# Nanobody substitutions at a polar site on LexA

This site on the LexA repressor from Bacillota poses a problem of mixed chemistry. Charged side chains and flexible amides lie among a few leucines and isoleucines, spread over helices, strands and loops. A binder has to cover nonpolar surface while compensating the polar groups it takes out of water.

Target sequence: MIIPEKIYKLKLTSSEINVYQYLCSRADKNRECFPSQTTIARAVNMHRSTVNQAIKRLQDKQLLIITQRKRDNGGTSSNLYRIEVI

Starting nanobody, 122 residues: EVQLLESGGGEVQPGGSLRLSCAASGFDFDLRIMSWYRQAPGKQREWVSTIYRSGRTDYAESVKGRFTISRDNAKNTLYLQMSSLRAEDTAVYYCAKISNGRSFPDGDISSWGQGTLVTVKP

Predicted starting complex, target first:
């Protein structure tokens, strides 16, 4: 009963579930991964804007902890995602 | 309405211990990342510790090894066990509800309580 209630409390959409599951599939032993949003969009067969919105909503629901990464030369790299449990 | 009520503060001798509690209501406690912060007189509020939904914990270097954050989701309560207390630990301690999954351990705060005073006597 507890786990099904937690899932309902999260009120996840289908796009949020698809993105979350993809990130879990890419995560290492520390529950971290850093695919680009283009990579995520291709993998889940969604537009990048839909992926971006799903990521923001997953972050708001504290299922993702997101760190913006910088390259050593000051350029921007893909985000680091740490995935929290449901 | 979100409510966070800290308790367990008091006066203690150096080397002593205290356990702080934070009673939470008005939100789904077991779904939220929670933190402790503190503010010493004349200083900015500083991060102390964070507990994640997974049970992973992070600590400020100044308290690592001496403080333990924990949670009881059945009681909607966050704890901070403090040991080996020092004069520099004197502060008002605040329970904080973290608003999103930004760069942790010092995340954005959506709510905090009124605080509980810890005084470590010289």
């Amino acid at each position: 009963m507890i786990i099904p209630e937690k899932i309902y409390k999260l009120k996840l959409t289908s796009s949020e579930i698809n993105v979350y599951q993809y990130l879990c599939s890419r995560a290492d032993k520390n529950r971290e991964c850093f695919p680009s949003q283009t990579t995520i969009a291709r993998a889940v067969n969604m537009h990048r804007s839909t992926v971006n919105q799903a990521i923001k909503r997953l972050q708001d629901k504290q299922l993702l902890i997101i760190t913006q990464r910088k390259r050593d030369n000051g350029g921007t790299s893909s985000n680091l995602y740490r995935i929290e449990v449901i | 309405e979100v409510q966070l009520l800290e308790s367990g503060g008091g006066e203690v001798q150096p080397g002593g211990s205290l356990r702080l509690s934070c009673a939470a209501s008005g939100f789904d406690f077991d779904l939220r990342i929670m933190s402790w912060y503190r503010q010493a007189p004349g200083k900015q509020r500083e991060w102390v510790s964070t507990i994640y939904r997974s049970g992973r914990t992070d600590y400020a270097e100044s308290v690592k090894g001496r403080f333990t954050i924990s949670r009881d989701n059945a009681k909607n309560t966050l704890y901070l066990q403090m040991s080996s207390l020092r004069a520099e630990d004197t502060a008002v301690y605040y329970c904080a509800k973290i608003s999103n999954g930004r760069s942790f351990p010092d995340g954005d705060i959506s709510s905090w309580g009124q605080g509980t005073l810890v005084t470590v006597k010289p």

Numbering runs sequentially along each chain rather than following an antibody scheme. All structures and binding changes here are computational predictions, not experimental observations. Each candidate is built on the baseline, the best design so far, and compared with it.

1. S99D/R102E, both in CDR3, gives a predicted loss. Neither this candidate nor the start can be placed reliably on the target, so contacts offer no explanation. The loop becomes markedly more negative, but either substitution could be responsible.

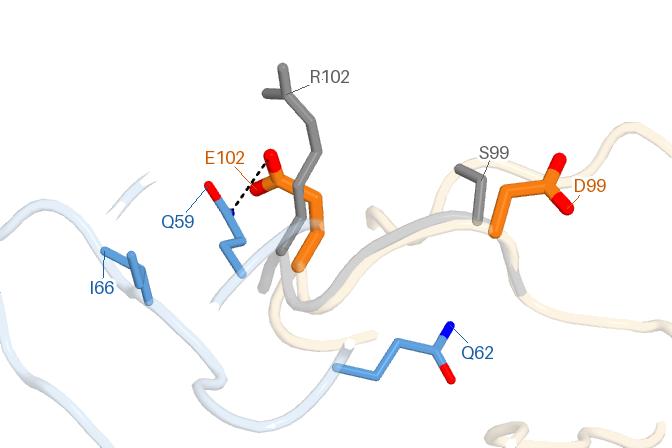
S99D/R102E near target Gln59, Gln62 and Ile66, with old side chains gray, new ones orange and target residues blue. Throughout, dashed lines are the polar contacts of just the one model drawn; the text goes by what most predictions agree on, which may be fewer bonds.

2. With I33S/G101S, the result is a predicted loss against the start. CDR1 gives up a branched hydrophobic side chain and CDR3 a flexible glycine. The binding geometry remains too uncertain to say which matters.

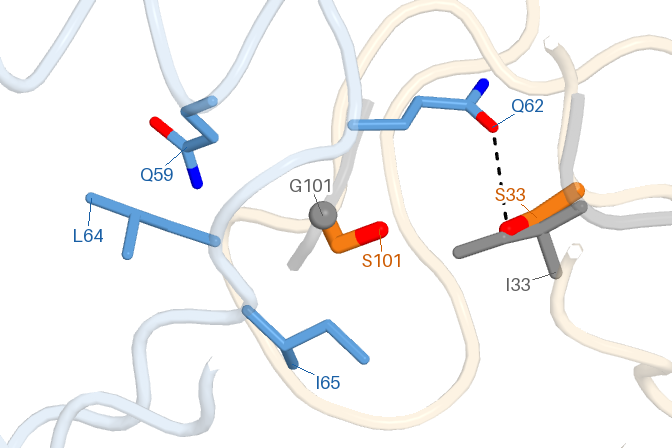
I33S/G101S beside target Gln59, Gln62, Leu64 and Ile65.

3. R53L, in CDR2, brings a predicted gain and becomes the baseline. The nanobody now adopts a defined pose, with Leu53 resting against target Gln62 and Ile86 and its backbone hydrogen-bonded to target Glu84. A compact hydrocarbon plausibly suits this partly nonpolar spot better than a long, charged arginine that is costly to desolvate.

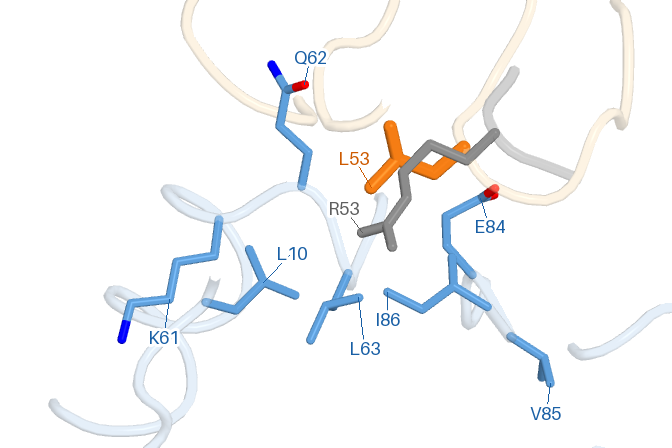
R53L among target Leu10, Gln62, Leu63, Glu84 and Ile86.

4. L31I/S54R/G101P produces a large predicted loss, and the pose becomes uncertain. In the baseline, binder Leu31 lies against target helix residues Lys6, Lys9 and Leu10, Ser54 hydrogen-bonds to target Glu84, and Gly101 pairs backbone to backbone with target Gln59. Arginine may crowd the serine's position, and proline has no amide hydrogen to donate, but the effects cannot be separated.

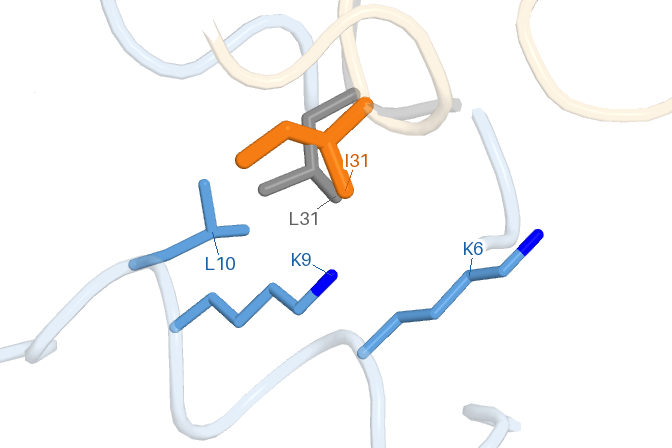
L31I next to target Lys6, Lys9 and Leu10.

5. L53F alone causes a large predicted loss. Where leucine fitted against target Gln62 and Ile86, phenylalanine leaves no dependable binding geometry. Hydrophobicity seems insufficient here, and the rigid ring may have the wrong size or shape.

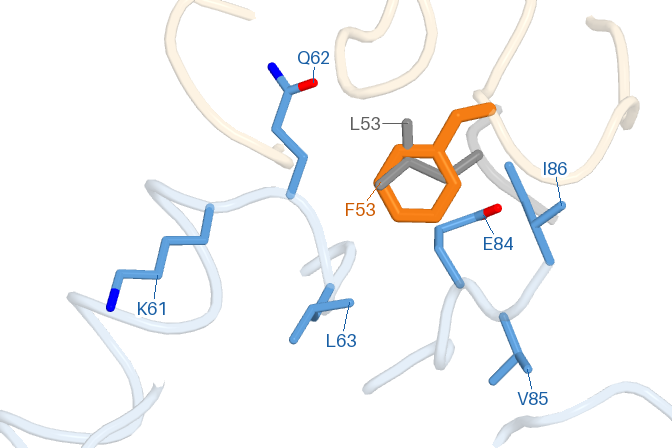
L53F with target Gln62, Leu63, Glu84 and Ile86.

6. For I33N/R56M/N100Q, the predicted loss is large, with no reliable placement. Binder Ile33 had contacted target Gln62 through packing and a backbone hydrogen bond, while Asn100 only grazed the surface. Binder Arg56, in CDR2, had bonded to the backbone of target Asn30 and leaned on target Arg82. Methionine removes a positive charge near target Arg31 and Arg82, but also that hydrogen-bond donor, which may be a poor trade.

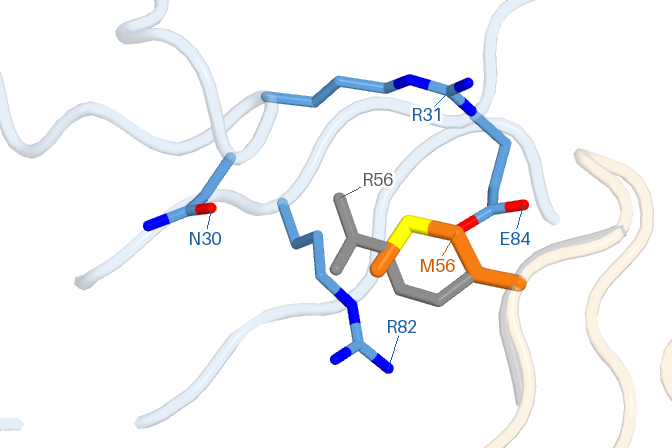
R56M superposed on the baseline pose, with target Asn30, Arg31, Arg82 and Glu84.

7. R32Q/R56Y/N100Y comes out as a large predicted loss. It replaces the CDR1 arginine lying against target Gln62 and puts rings at the Asn30 contact and the lightly engaged binder position 100. Tyrosine may not reproduce arginine's reach, though the new complex is too uncertain to show this.

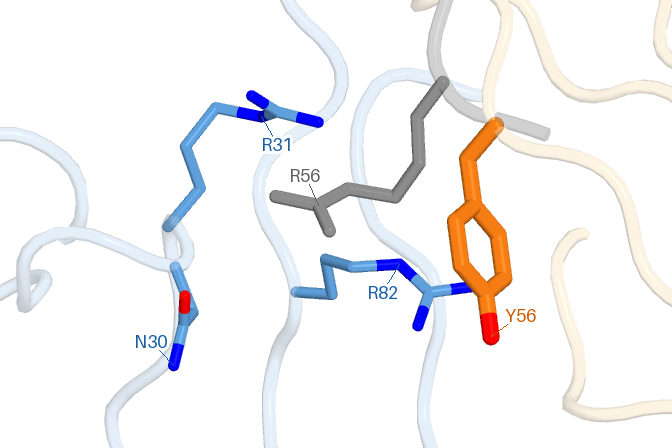
R56Y near target Asn30, Arg31 and Arg82.

8. L53S/R56D/G101F leads to a large predicted loss and an unresolved pose. Aspartate might look complementary to target Arg31 and Arg82, but target Glu84 is also nearby. Any benefit could be masked by losing the binder's Leu53 packing or adding bulk where Gly101 meets the target backbone.

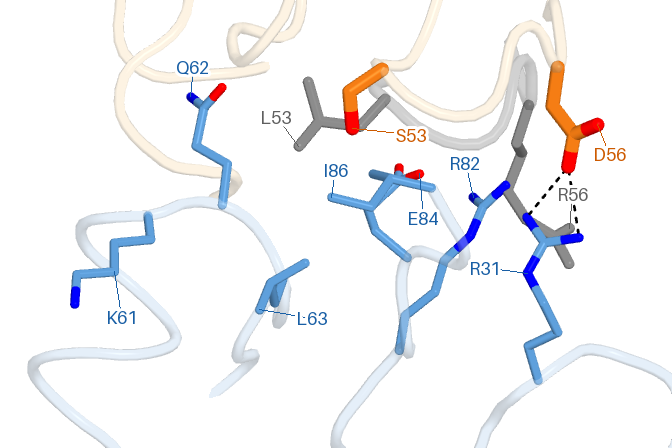
L53S/R56D with target Arg31, Gln62, Arg82, Glu84 and Ile86.

9. I98A/N100L, in CDR3, yields a predicted gain, and both substitutions carry forward. Binder Ala98 keeps the backbone hydrogen bond to target Gln62, which evidently needs no isoleucine side chain. Leu100 settles against target Gln59 and Asp60, which asparagine only brushed, and neighbouring Gly101 adds a hydrogen bond to Gln59. The loop appears to sit more closely, through either substitution or both.

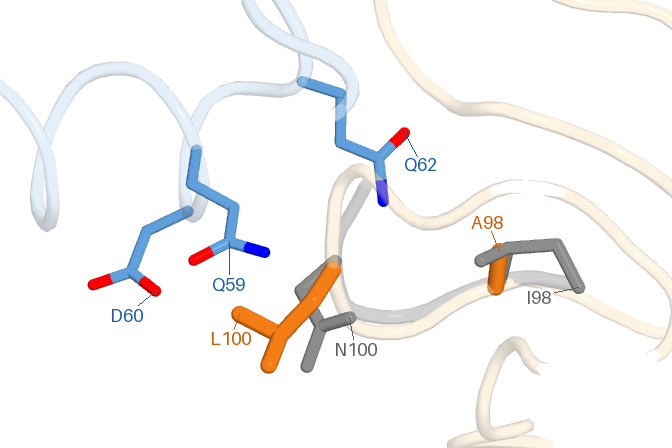
I98A/N100L beside target Gln59, Asp60 and Gln62.

10. I33N/S99L/G101Q incurs a large predicted loss and cannot be placed with confidence. All three original residues make backbone hydrogen bonds: Ile33 and Ser99 to target Gln62, and Gly101 to target Gln59 and Ile66. Such bonds can survive substitution, but these side chains may prevent the close approach they require.

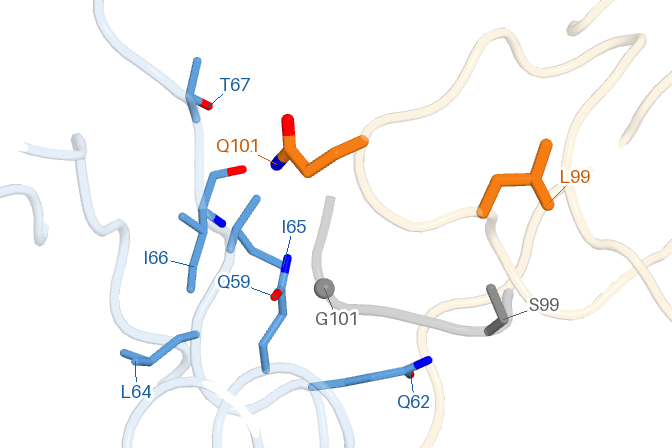
S99L/G101Q superposed on the baseline pose, with target Gln59, Gln62, Ile65 and Ile66.

11. L53F, now on the baseline carrying I98A/N100L, gives a large predicted loss. This time there is a defined pose. The ring keeps target Ile86 and reaches Lys6, Leu10, Leu63 and Glu84, while binder Asp30 gains a backbone hydrogen bond to Lys6. However, leucine's packing with target Gln62 and backbone bond to Glu84 disappear, suggesting that broader contact does not make up for those interactions.

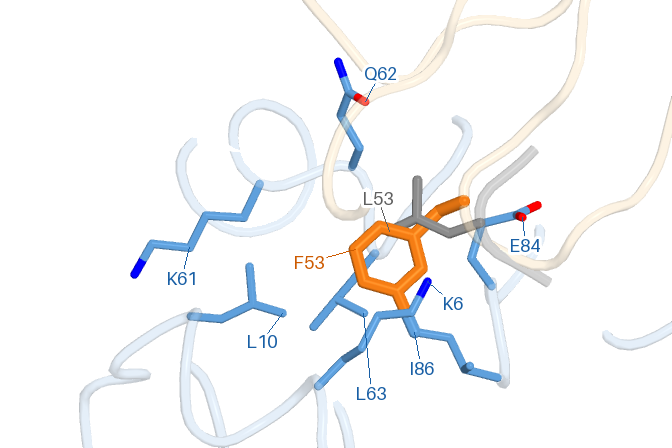
L53F among target Lys6, Leu10, Gln62, Leu63, Glu84 and Ile86.

12. From L31I/L100N/S103M comes a predicted gain, making this the baseline. Binder Ile31 retains leucine's contacts with target Lys6, Lys9 and Leu10, and the restored Asn100 packs against target Gln59 but no longer Asp60. In CDR3, Met103 lies on target strand residue Ile65, which serine hardly reached, and the Leu53 backbone gains a bond to target Lys6. Covering Ile65 with a flexible nonpolar side chain is an attractive explanation, although it is not isolated here.

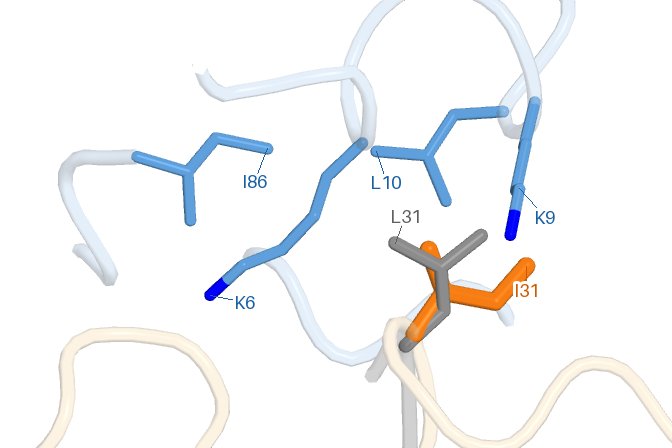
L31I with target Lys6, Lys9, Leu10 and Ile86.

13. L53E/R56S/N100D results in a large predicted loss, without a trustworthy pose. Binder Arg56 forms a salt bridge with target Glu84 in this baseline, which serine cannot maintain. The new carboxylates at positions 53 and 100 would also lie near target Glu84 and Asp60, respectively, so repulsion may contribute.

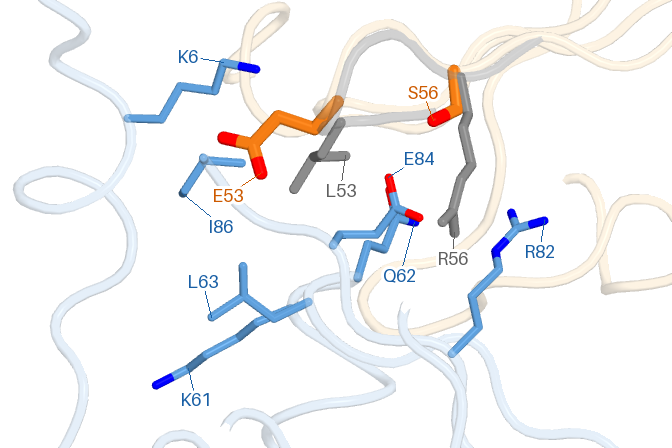
L53E/R56S superposed on the baseline pose, with target Lys6, Gln62, Arg82 and Glu84.

14. I33P/R56Y/R102F shows a large predicted loss, and its placement is uncertain. Proline removes the amide hydrogen from a residue whose backbone bonds to target Gln62, and tyrosine forfeits the salt bridge to target Glu84. Binder Arg102 made only glancing contacts, though its replacement cannot be excluded as a cause.

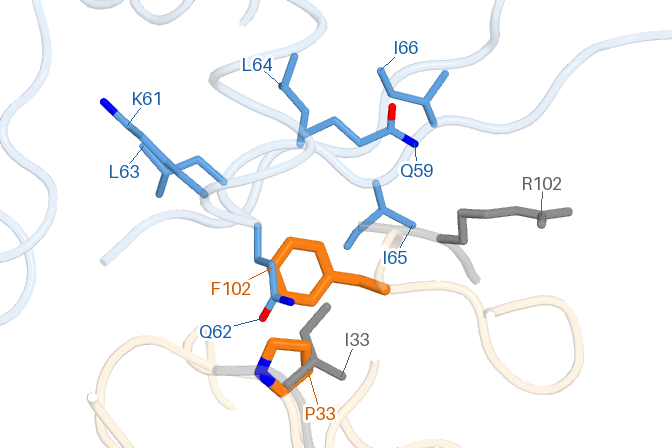
I33P/R102F superposed on the baseline pose, with target Gln59, Gln62, Ile65 and Ile66.

15. With S54T/G101R, there is a large predicted loss and no settled geometry. Threonine keeps a hydroxyl, but its methyl could disturb the close fit of binder Ser54 against target Glu84. Arginine could obstruct the backbone pairing that Gly101 makes with target Gln59 and Ile66.

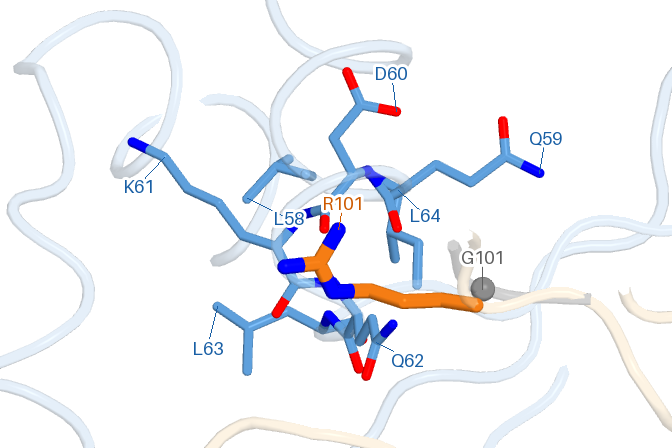
G101R superposed on the baseline pose, with target residues Leu58 through Leu64.

16. R56W/N100H registers a large predicted loss, though the pose is defined. Binder His100 keeps contact with target Gln59 and adds a hydrogen bond to Asp60. Trp56 still rests on target Arg82 but loses the Asn30 hydrogen bond and Glu84 salt bridge. Elsewhere, binder Ile31 and Leu53 let go of target Lys6, and Ser54 no longer packs against Glu84. These losses probably outweigh the added bond.

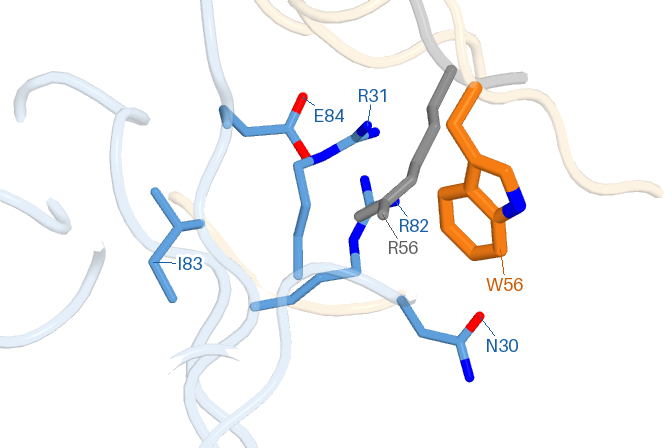
R56W beside target Asn30, Arg31, Arg82 and Glu84.

The best design in the series is candidate 12, which carries L31I/R53L/I98A/S103M relative to the start. It represents a large predicted gain overall, with moderate confidence in the modelled interface.

Final sequence: EVQLLESGGGEVQPGGSLRLSCAASGFDFDIRIMSWYRQAPGKQREWVSTIYLSGRTDYAESVKGRFTISRDNAKNTLYLQMSSLRAEDTAVYYCAKASNGRMFPDGDISSWGQGTLVTVKP

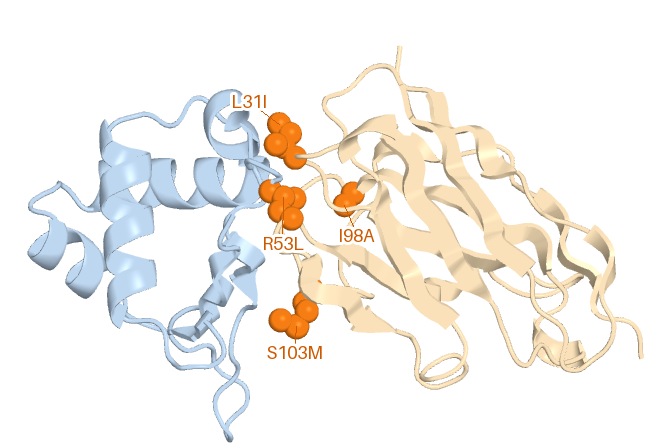
The final complex, with the target pale blue, the binder pale orange and side chains that differ from the start as orange spheres.

For this target, the predictions favor moderately sized nonpolar side chains around a network of hydrogen bonds, many made by the binder's backbone. The clearest preference is leucine at binder position 53, which outperforms both arginine and phenylalanine in single substitutions. Target Gln62 is central, engaging binder Arg32, Ile33, Leu53 and Ala98. Around it, a branched aliphatic residue at binder position 31 covers the target's Lys6 to Leu10 helix, binder Asp30 pairs with Lys9, and binder Tyr52 and Met103 cover target Ile65. Position 100 accommodates asparagine or leucine against target Gln59.

The favored polar arrangement keeps a small hydroxyl at binder position 54 for target Glu84, arginine at 56 to link Glu84 and the Asn30 backbone, and glycine at 101 for close backbone pairing. Every candidate replacing one of these, or Ile33, shows a predicted loss, though always alongside other substitutions. The predictions therefore argue against an aromatic ring at 53 and, more tentatively, against added acidic residues, proline at backbone-bonding positions and extra bulk at 54 or 101.